Q: What chemical problem does this site pose?

A: The target, a MORN repeat protein from Leptospira, presents strands covered in aliphatic and aromatic side chains, bordered by loops with polar groups, including an aspartate. A binder must cover the greasy surface while satisfying those groups. The structures and outcomes described here are computed, not measured, and may not reflect real binding.

Q: The target sequence is: MAYENGDRFDGEFFEDIKHGSGIYHYSNGDVFEGEYQFGYKEGPGVYRYANGDQYIGSYSKGKRQGLGKYIYFDGLILDGYWENNHLQGNAKIVNAKGSLVLEGTWKDSRWIGIAPTSSSTNTVEIPNP

The starting nanobody is: QVQLVESGGGSVQAGGSLRLSCAASGKFSNPKILGWFRQAPGKEREGVAALLKRLGAPYYADSVKGRFTVSLDNAKNTVYLQMNSLKPEDTALYYCAAADEYGVNLLNPDNFDYWGQGTQVTVSA

This is the structural model for those sequences.
Amino acid sequence: MAYENGDRFDGEFFEDIKHGSGIYHYSNGDVFEGEYQFGYKEGPGVYRYANGDQYIGSYSKGKRQGLGKYIYFDGLILDGYWENNHLQGNAKIVNAKGSLVLEGTWKDSRWIGIAPTSSSTNTVEIPNP
Amino acid sequence: QVQLVESGGGSVQAGGSLRLSCAASGKFSNPKILGWFRQAPGKEREGVAALLKRLGAPYYADSVKGRFTVSLDNAKNTVYLQMNSLKPEDTALYYCAAADEYGVNLLNPDNFDYWGQGTQVTVSA
Repeated sequence: MAYENGDRFDGEFFEDIKHGSGIYHYSNGDVFEGEYQFGYKEGPGVYRYANGDQYIGSYSKGKRQGLGKYIYFDGLILDGYWENNHLQGNAKIVNAKGSLVLEGTWKDSRWIGIAPTSSSTNTVEIPNP
Repeated sequence: QVQLVESGGGSVQAGGSLRLSCAASGKFSNPKILGWFRQAPGKEREGVAALLKRLGAPYYADSVKGRFTVSLDNAKNTVYLQMNSLKPEDTALYYCAAADEYGVNLLNPDNFDYWGQGTQVTVSA
């Protein structure tokens, strides 16, 4: 199905609503591949950004929810828990070989740190689908 | 080939502050980790601070946590080490370093590919 905003969906429908497996092509070059329920991303999926980044993990009602990995195009991986599209709590930062680079705490996709008294020195907003 | 040049070293009394700068020049590499190391006479080189450039995520040796801050100015291609509440134990030759790969220990000098010549920091009691 082709939309007026330039998006395209190739997948299953139930009563004209996206439902089941599908591939959604965004006009900006992003691609989502995964499961839909009642028009929303629901269950496992892979989101590929036009810049080469990826998210592999779970969705609930169109938002990243549960365990997932954000994979940067240069091979750095954020492996943790997602709530309402945001990386939350403790997460592992691993390299492309799967080795741990750093581990620490996130809040609303912001790096907090590894020590209780440390202030956040930077905030990285992970793009939403 | 990346060239790293440190500056901002000097002498200061205990409790004072210094800001080290490391200007990167040359081309071809986009380092993934930026680090500060130090070496006191007769001691092994040790990691002080590192910055995971993509995330802006700093990592500090326990001996400097809360006193030192690493930061990056992307526009000037310059990394900084703000050193506050300095102690005589901080006296050392300080090196800037960069890595092209994500290593497993951010403060391990063996994971760093490029090194500056160092700038001396001396902290008197």

Where do they meet?

A: With each chain numbered sequentially, not by an antibody scheme, the binder's CDR2 lies across the target's strands using Leu52, Arg54, Leu55, Ala57 and Tyr59. Lys32 in CDR1 and Tyr102 and Leu106 in CDR3 also make contact. Each trial mutates the parent sequence, meaning the best binder so far, and is compared with it.

Q: What happens to binding when the binder carries A57I, V104G and N111S?

A: It probably improves, and this becomes the parent sequence. Ala57 touches only target Trp111, while the larger isoleucine also reaches Leu102 and Trp106, although binder Leu55 loses some packing. Better hydrophobic filling is a plausible cause, but the mutations are not separated. Position 104 only grazes the target, and 111 makes no lasting contact.

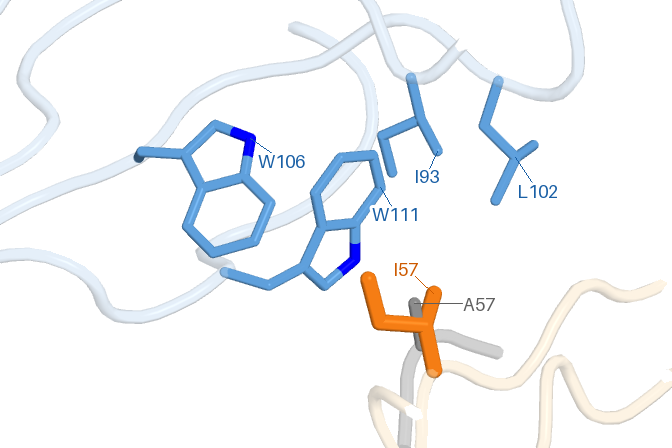
A57I beside target Leu102, Trp106 and Trp111, with the old side chain gray, the new one orange and target residues blue. These views use one predicted model apiece and draw its polar contacts as dashes; the text goes by what most predictions agree on, which may be fewer bonds.

Q: Do I33F and G56N make it a weaker binder?

A: No, it is predicted to be stronger, and both carry forward. In CDR1, Phe33 reaches target Val101, which isoleucine does not, while Asn56 makes no steady contact. Binder Leu52 and Leu55 also gain packing, perhaps outweighing contacts lost by Lys32 and Arg54.

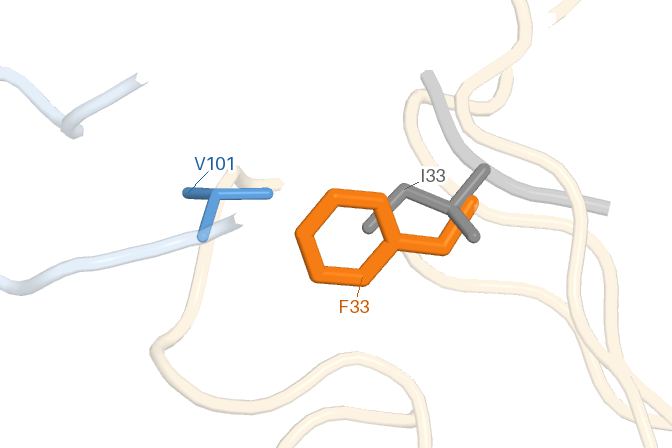
I33F beside target Val101.

Q: Is complex formation favoured or disfavoured by L52M with L106Y?

A: Strongly disfavoured, in the prediction. Leu52 nestles among target Leu76, Ile93, Val101 and Leu102, whereas methionine only skims the patch. Tyr106 likewise loses leucine's packing on target Val101 and Leu102. Shape seems to matter as well as greasiness.

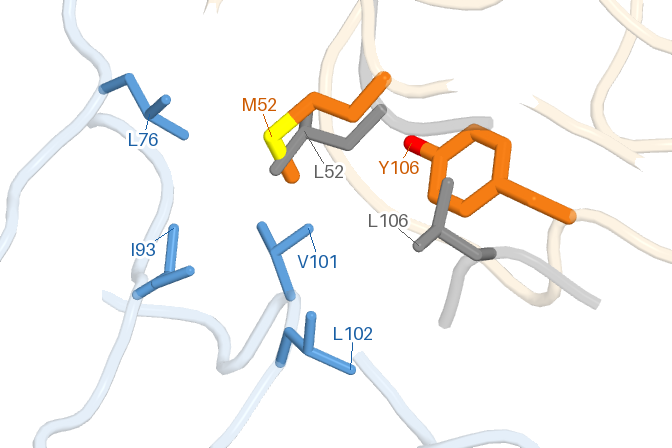
L52M and L106Y near target Leu76, Ile93, Val101 and Leu102.

Q: True or false: R54K, N105G and F112Y change binding very little.

A: True, as modelled, so the parent sequence stays. Lysine keeps arginine's salt bridge to target Asp74 and its contact with Tyr72, though it packs less widely. Gly105 only brushes the target, and Tyr112 has no stable contact.

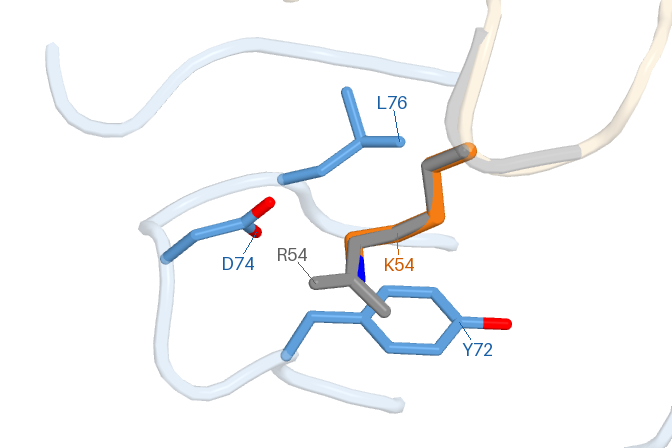
R54K near target Tyr72, Asp74 and Leu76, with the old binder laid onto the new pose.

Q: Are R54Y, L55I, G104L and L106Y likely to hurt the interaction?

A: Yes, badly, and no reliable complex is predicted. Tyrosine cannot replace the salt bridge from Arg54 to target Asp74, and the hydrophobic contacts of binder Leu55 and Leu106 are at stake too. No single cause can be identified.

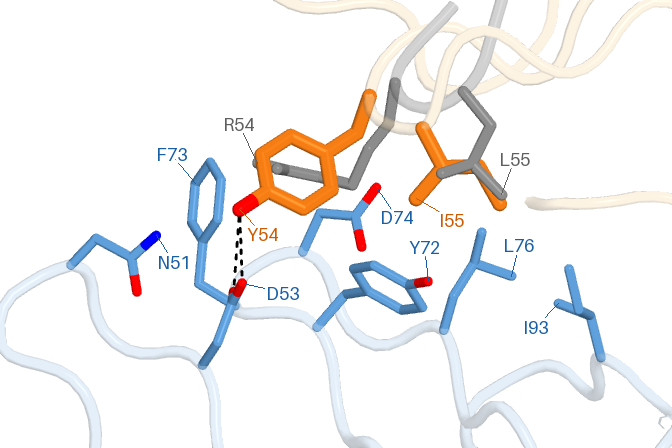
R54Y and L55I near target Tyr72, Asp74, Leu76 and Ile93.

Q: What happens with P31Q, R54K and E101N?

A: Binding probably stays level, and the parent sequence is retained. Lys54 again pairs with target Asp74, suggesting that either positive side chain serves. Binder positions 31 and 101 make no steady contact before or after.

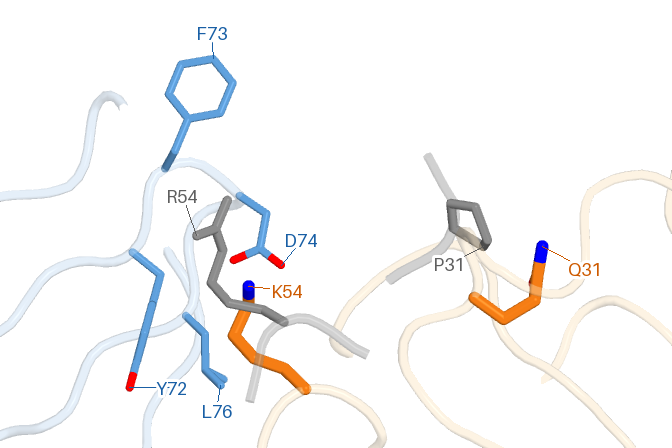
R54K and P31Q with target Tyr72, Asp74 and Leu76.

Q: Do Y59W and Y102F weaken the binder?

A: Yes, it is predicted to be far weaker, with no dependable pose. In the parent sequence, Tyr59 rests on target Leu102 and Ile114, and binder Tyr102 hydrogen-bonds to Asp74. Tryptophan may be too bulky, and phenylalanine lacks the hydroxyl.

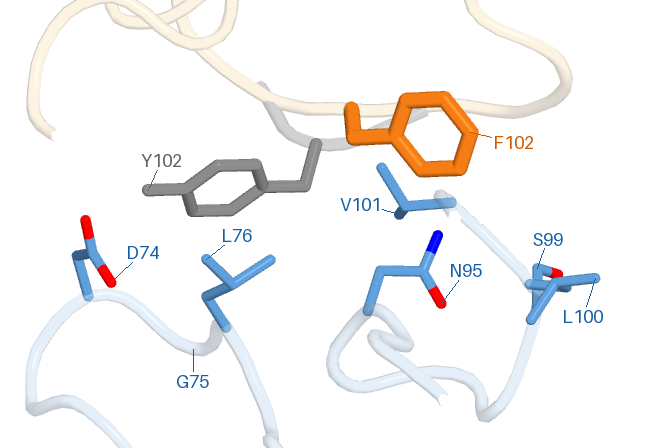
Y102F near target Asp74, Leu76 and Asn95, laid onto the earlier pose.

Q: Is the complex favoured by Y102F with G104F?

A: It is predicted to be strongly disfavoured. Phe102 keeps the packing on target Asp74 and Leu76 and the backbone hydrogen bond with Asn95, but loses the hydrogen bond to Asp74. That points to the hydroxyl, although Phe104, now against target Ser99, may share the blame.

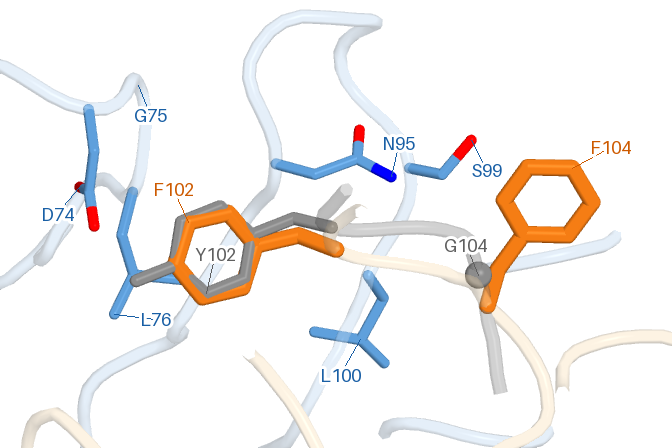
Y102F and G104F near target Asp74, Leu76, Asn95 and Ser99.

Q: True or false: L52V, R54I, I57L and Y59R make little difference.

A: False; predicted binding deteriorates sharply, leaving the pose uncertain. These CDR2 mutations shorten Leu52, remove the charge facing target Asp74, reshape Ile57 and put a charge where Tyr59 meets hydrophobic residues. Any could contribute.

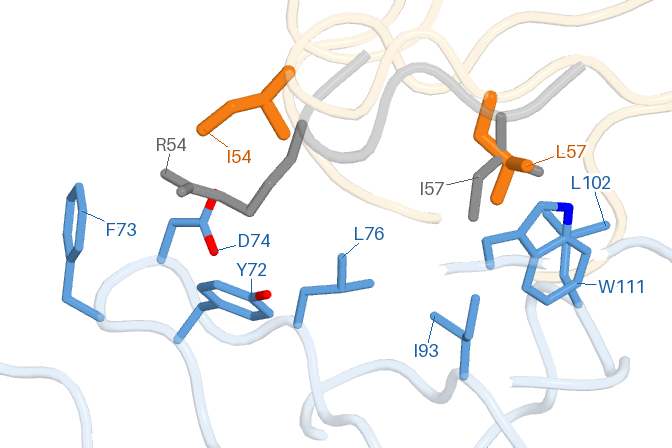
R54I and I57L near target Asp74, Leu102 and Trp111, laid onto the earlier pose.

Q: Should R54Y and Y59E hurt the interaction?

A: Yes, probably severely, and no convincing pose emerges. The salt bridge to target Asp74 becomes impossible, and glutamate seems a poor substitute for a ring lying on target Leu102 and Ile114.

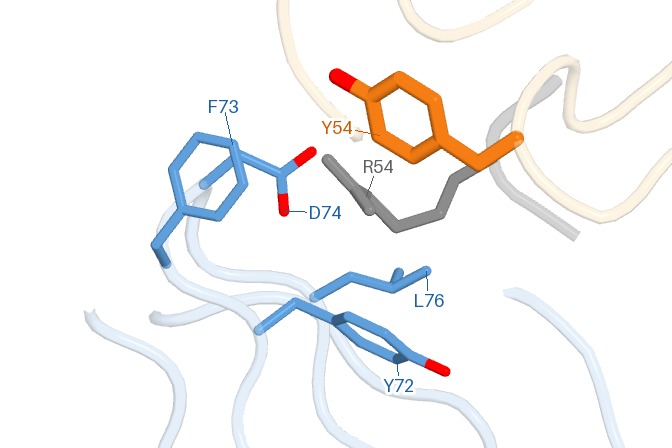
R54Y near target Tyr72, Asp74 and Leu76, laid onto the earlier pose.

Q: What becomes of binding with I57R, Y59F and Y102F?

A: It probably deteriorates greatly, and the binder cannot be placed with confidence. Arginine brings charge to where Ile57 packs against target Leu102 and Trp111, and both tyrosines lose their hydroxyls, including the one that bonds to target Asp74.

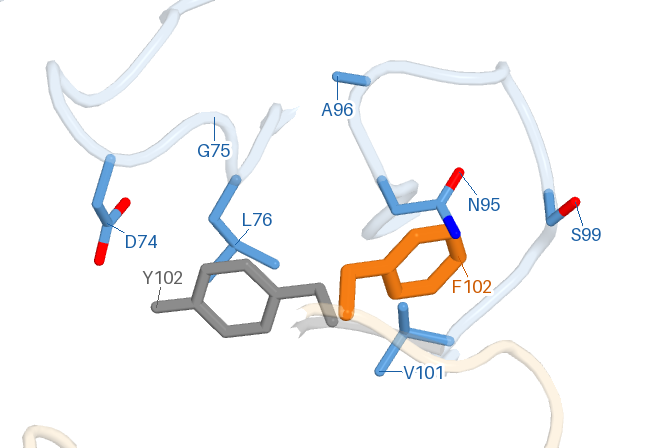
Y102F near target Asp74, Leu76 and Asn95, laid onto the earlier pose.

Q: Is the binder weaker with Y59V, Y102L and G103H?

A: Much weaker, by prediction, with no trustworthy pose. Two contacting aromatic rings give way to smaller aliphatic groups, and histidine may crowd the spot where Gly103 skirts target Asn95 and Val101.

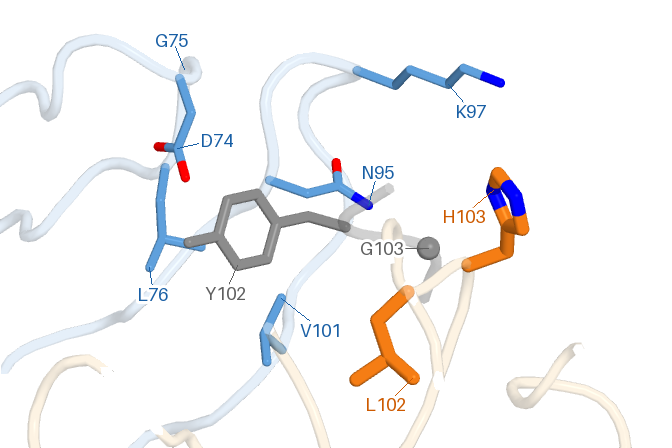
Y102L and G103H near target Asp74, Asn95 and Val101.

Q: Do R54K, N105G, P109L and D110A favour or disfavour the complex?

A: They are predicted to favour it, giving a new parent sequence. Lys54 keeps the salt bridge, and Gly105 forms a backbone-to-backbone hydrogen bond with target Leu100, which asparagine only grazes. Binder Leu106 loses contact with target Val101. Since R54K and N105G also appear in a trial that stays level, Leu109 and Ala110 may help by reshaping CDR3, though neither steadily touches the target.

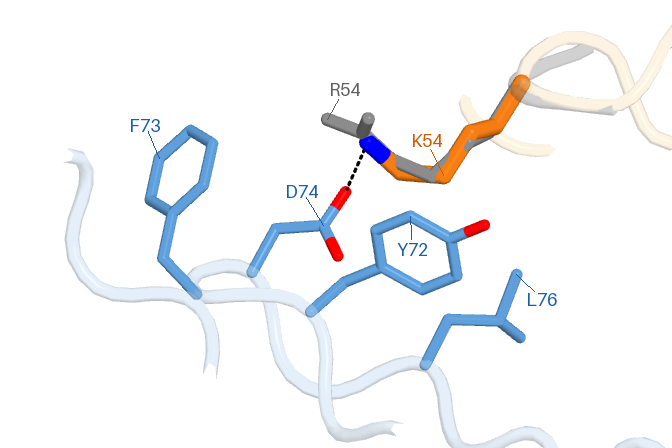
R54K beside target Tyr72, Asp74 and Leu76.

Q: True or false: I57P and G105S leave binding much as it is.

A: False; computed binding falls steeply. Ser105 keeps the backbone hydrogen bond, but Pro57 holds only target Trp111 and loses Leu102. Binder Leu55 and Tyr59 also shed contacts, so proline may be distorting CDR2.

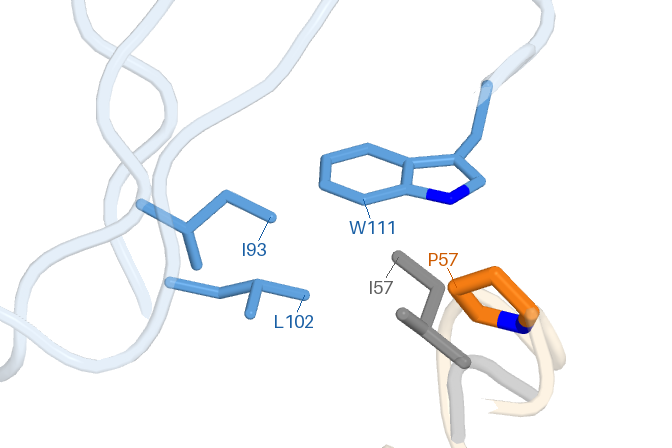
I57P near target Ile93, Leu102 and Trp111.

Q: Are I57M, G103S and G105D likely to hurt?

A: Yes, the expected loss is large. Methionine actually adds contact with target Ile93 and Trp106, but Asp105 loses the backbone hydrogen bond to Leu100, and Ser103 only brushes Asn95. Wider contact evidently guarantees nothing, and the cost may lie in replacing the CDR3 glycines.

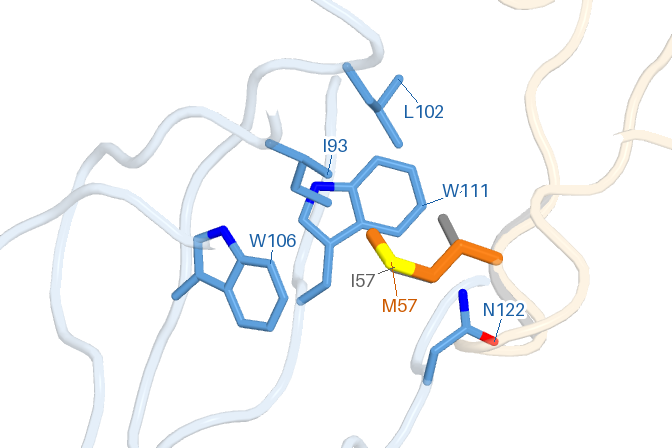
I57M near target Ile93, Leu102, Trp106 and Trp111, with the old binder laid onto the new pose.

Q: What happens with F33I, K54W, I57M and Y102L?

A: Binding probably deteriorates drastically, and the pose is unresolved. Target Asp74 loses both its salt bridge partner and its hydrogen-bonding tyrosine, and the binder ring that covers target Val101 is gone.

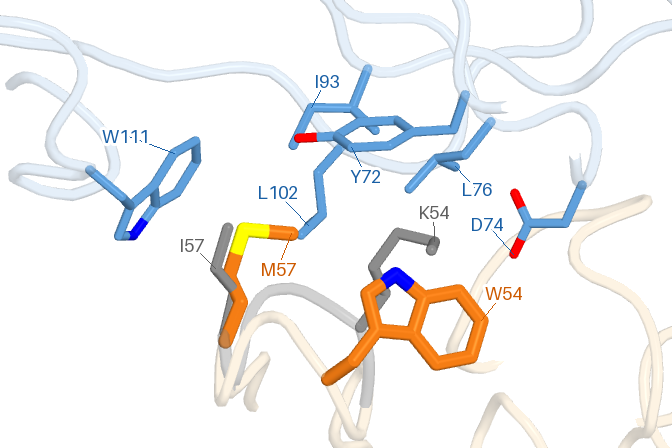
I57M and K54W near target Asp74, Leu102 and Trp111, laid onto the earlier pose.

Q: Do L52F, L55I and G103N give a weaker binder?

A: Yes, a far weaker one is predicted, without a credible pose. Phenylalanine may overfill the space Leu52 occupies, and isoleucine's different branching may fit poorly against target Tyr72, Leu76 and Trp106. Asn103 also adds bulk beside the target.

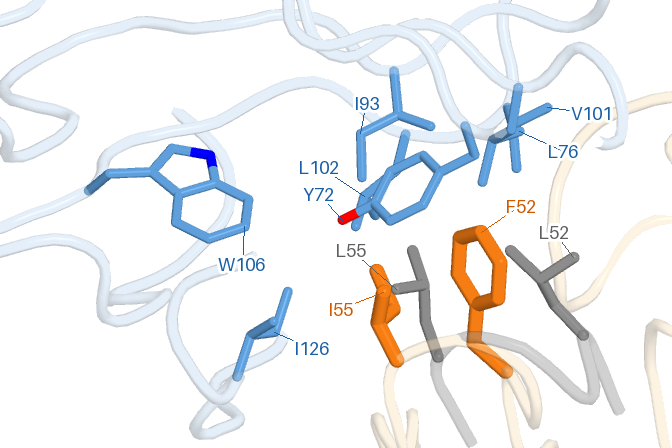
L52F and L55I near target Tyr72, Leu76, Ile93 and Val101.

Q: Is complex formation favoured by K32E, I57T and G103E?

A: It is heavily disfavoured in the prediction, and no firm pose is found. Glutamate replacing Lys32 could repel target Asp74, threonine offers less hydrophobic surface than Ile57, and Glu103 brings bulk and charge near target Val101.

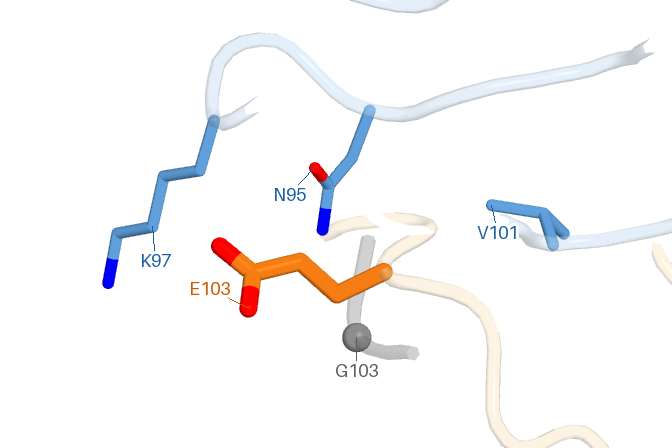
G103E near target Asn95, Lys97 and Val101, laid onto the earlier pose.

Q: Which design is best overall?

A: The one carrying I33F, R54K, G56N, A57I, V104G, N105G, P109L, D110A and N111S. It is predicted to bind far better than the start, with a confidently modelled interface.

Its sequence is: QVQLVESGGGSVQAGGSLRLSCAASGKFSNPKFLGWFRQAPGKEREGVAALLKKLNIPYYADSVKGRFTVSLDNAKNTVYLQMNSLKPEDTALYYCAAADEYGGGLLNLASFDYWGQGTQVTVSA

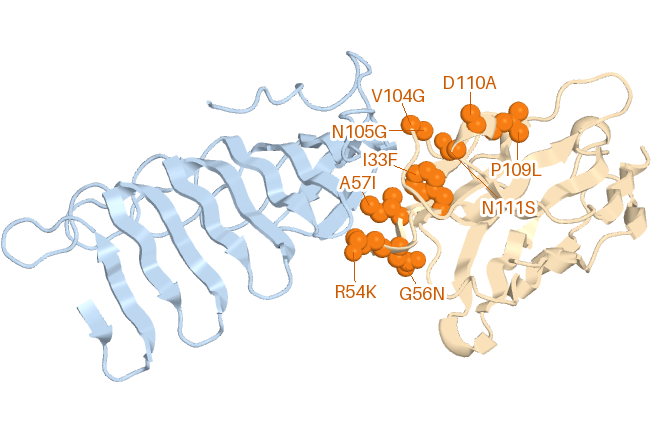
The final complex, with the target pale blue, the binder pale orange and side chains that differ from the start as orange spheres.

Q: What does this target want from a binder?

A: The predictions favour closely fitting hydrophobic side chains over its strands: leucines at binder positions 52, 55 and 106, isoleucine at 57, phenylalanine at 33 and tyrosine at 59. Around target Asp74, they favour lysine or arginine at 54, the hydroxyl of Tyr102 and keeping Lys32. They also favour glycines at 103 to 105, where CDR3 runs close to the target and bonds to the backbone of its Leu100.

They argue against removing Asp74's partners, putting charge on the greasy patch, proline at 57, enlarging Gly103, and assuming that hydrophobic residues are interchangeable. Every trial combines mutations, so each preference for a single position remains an inference.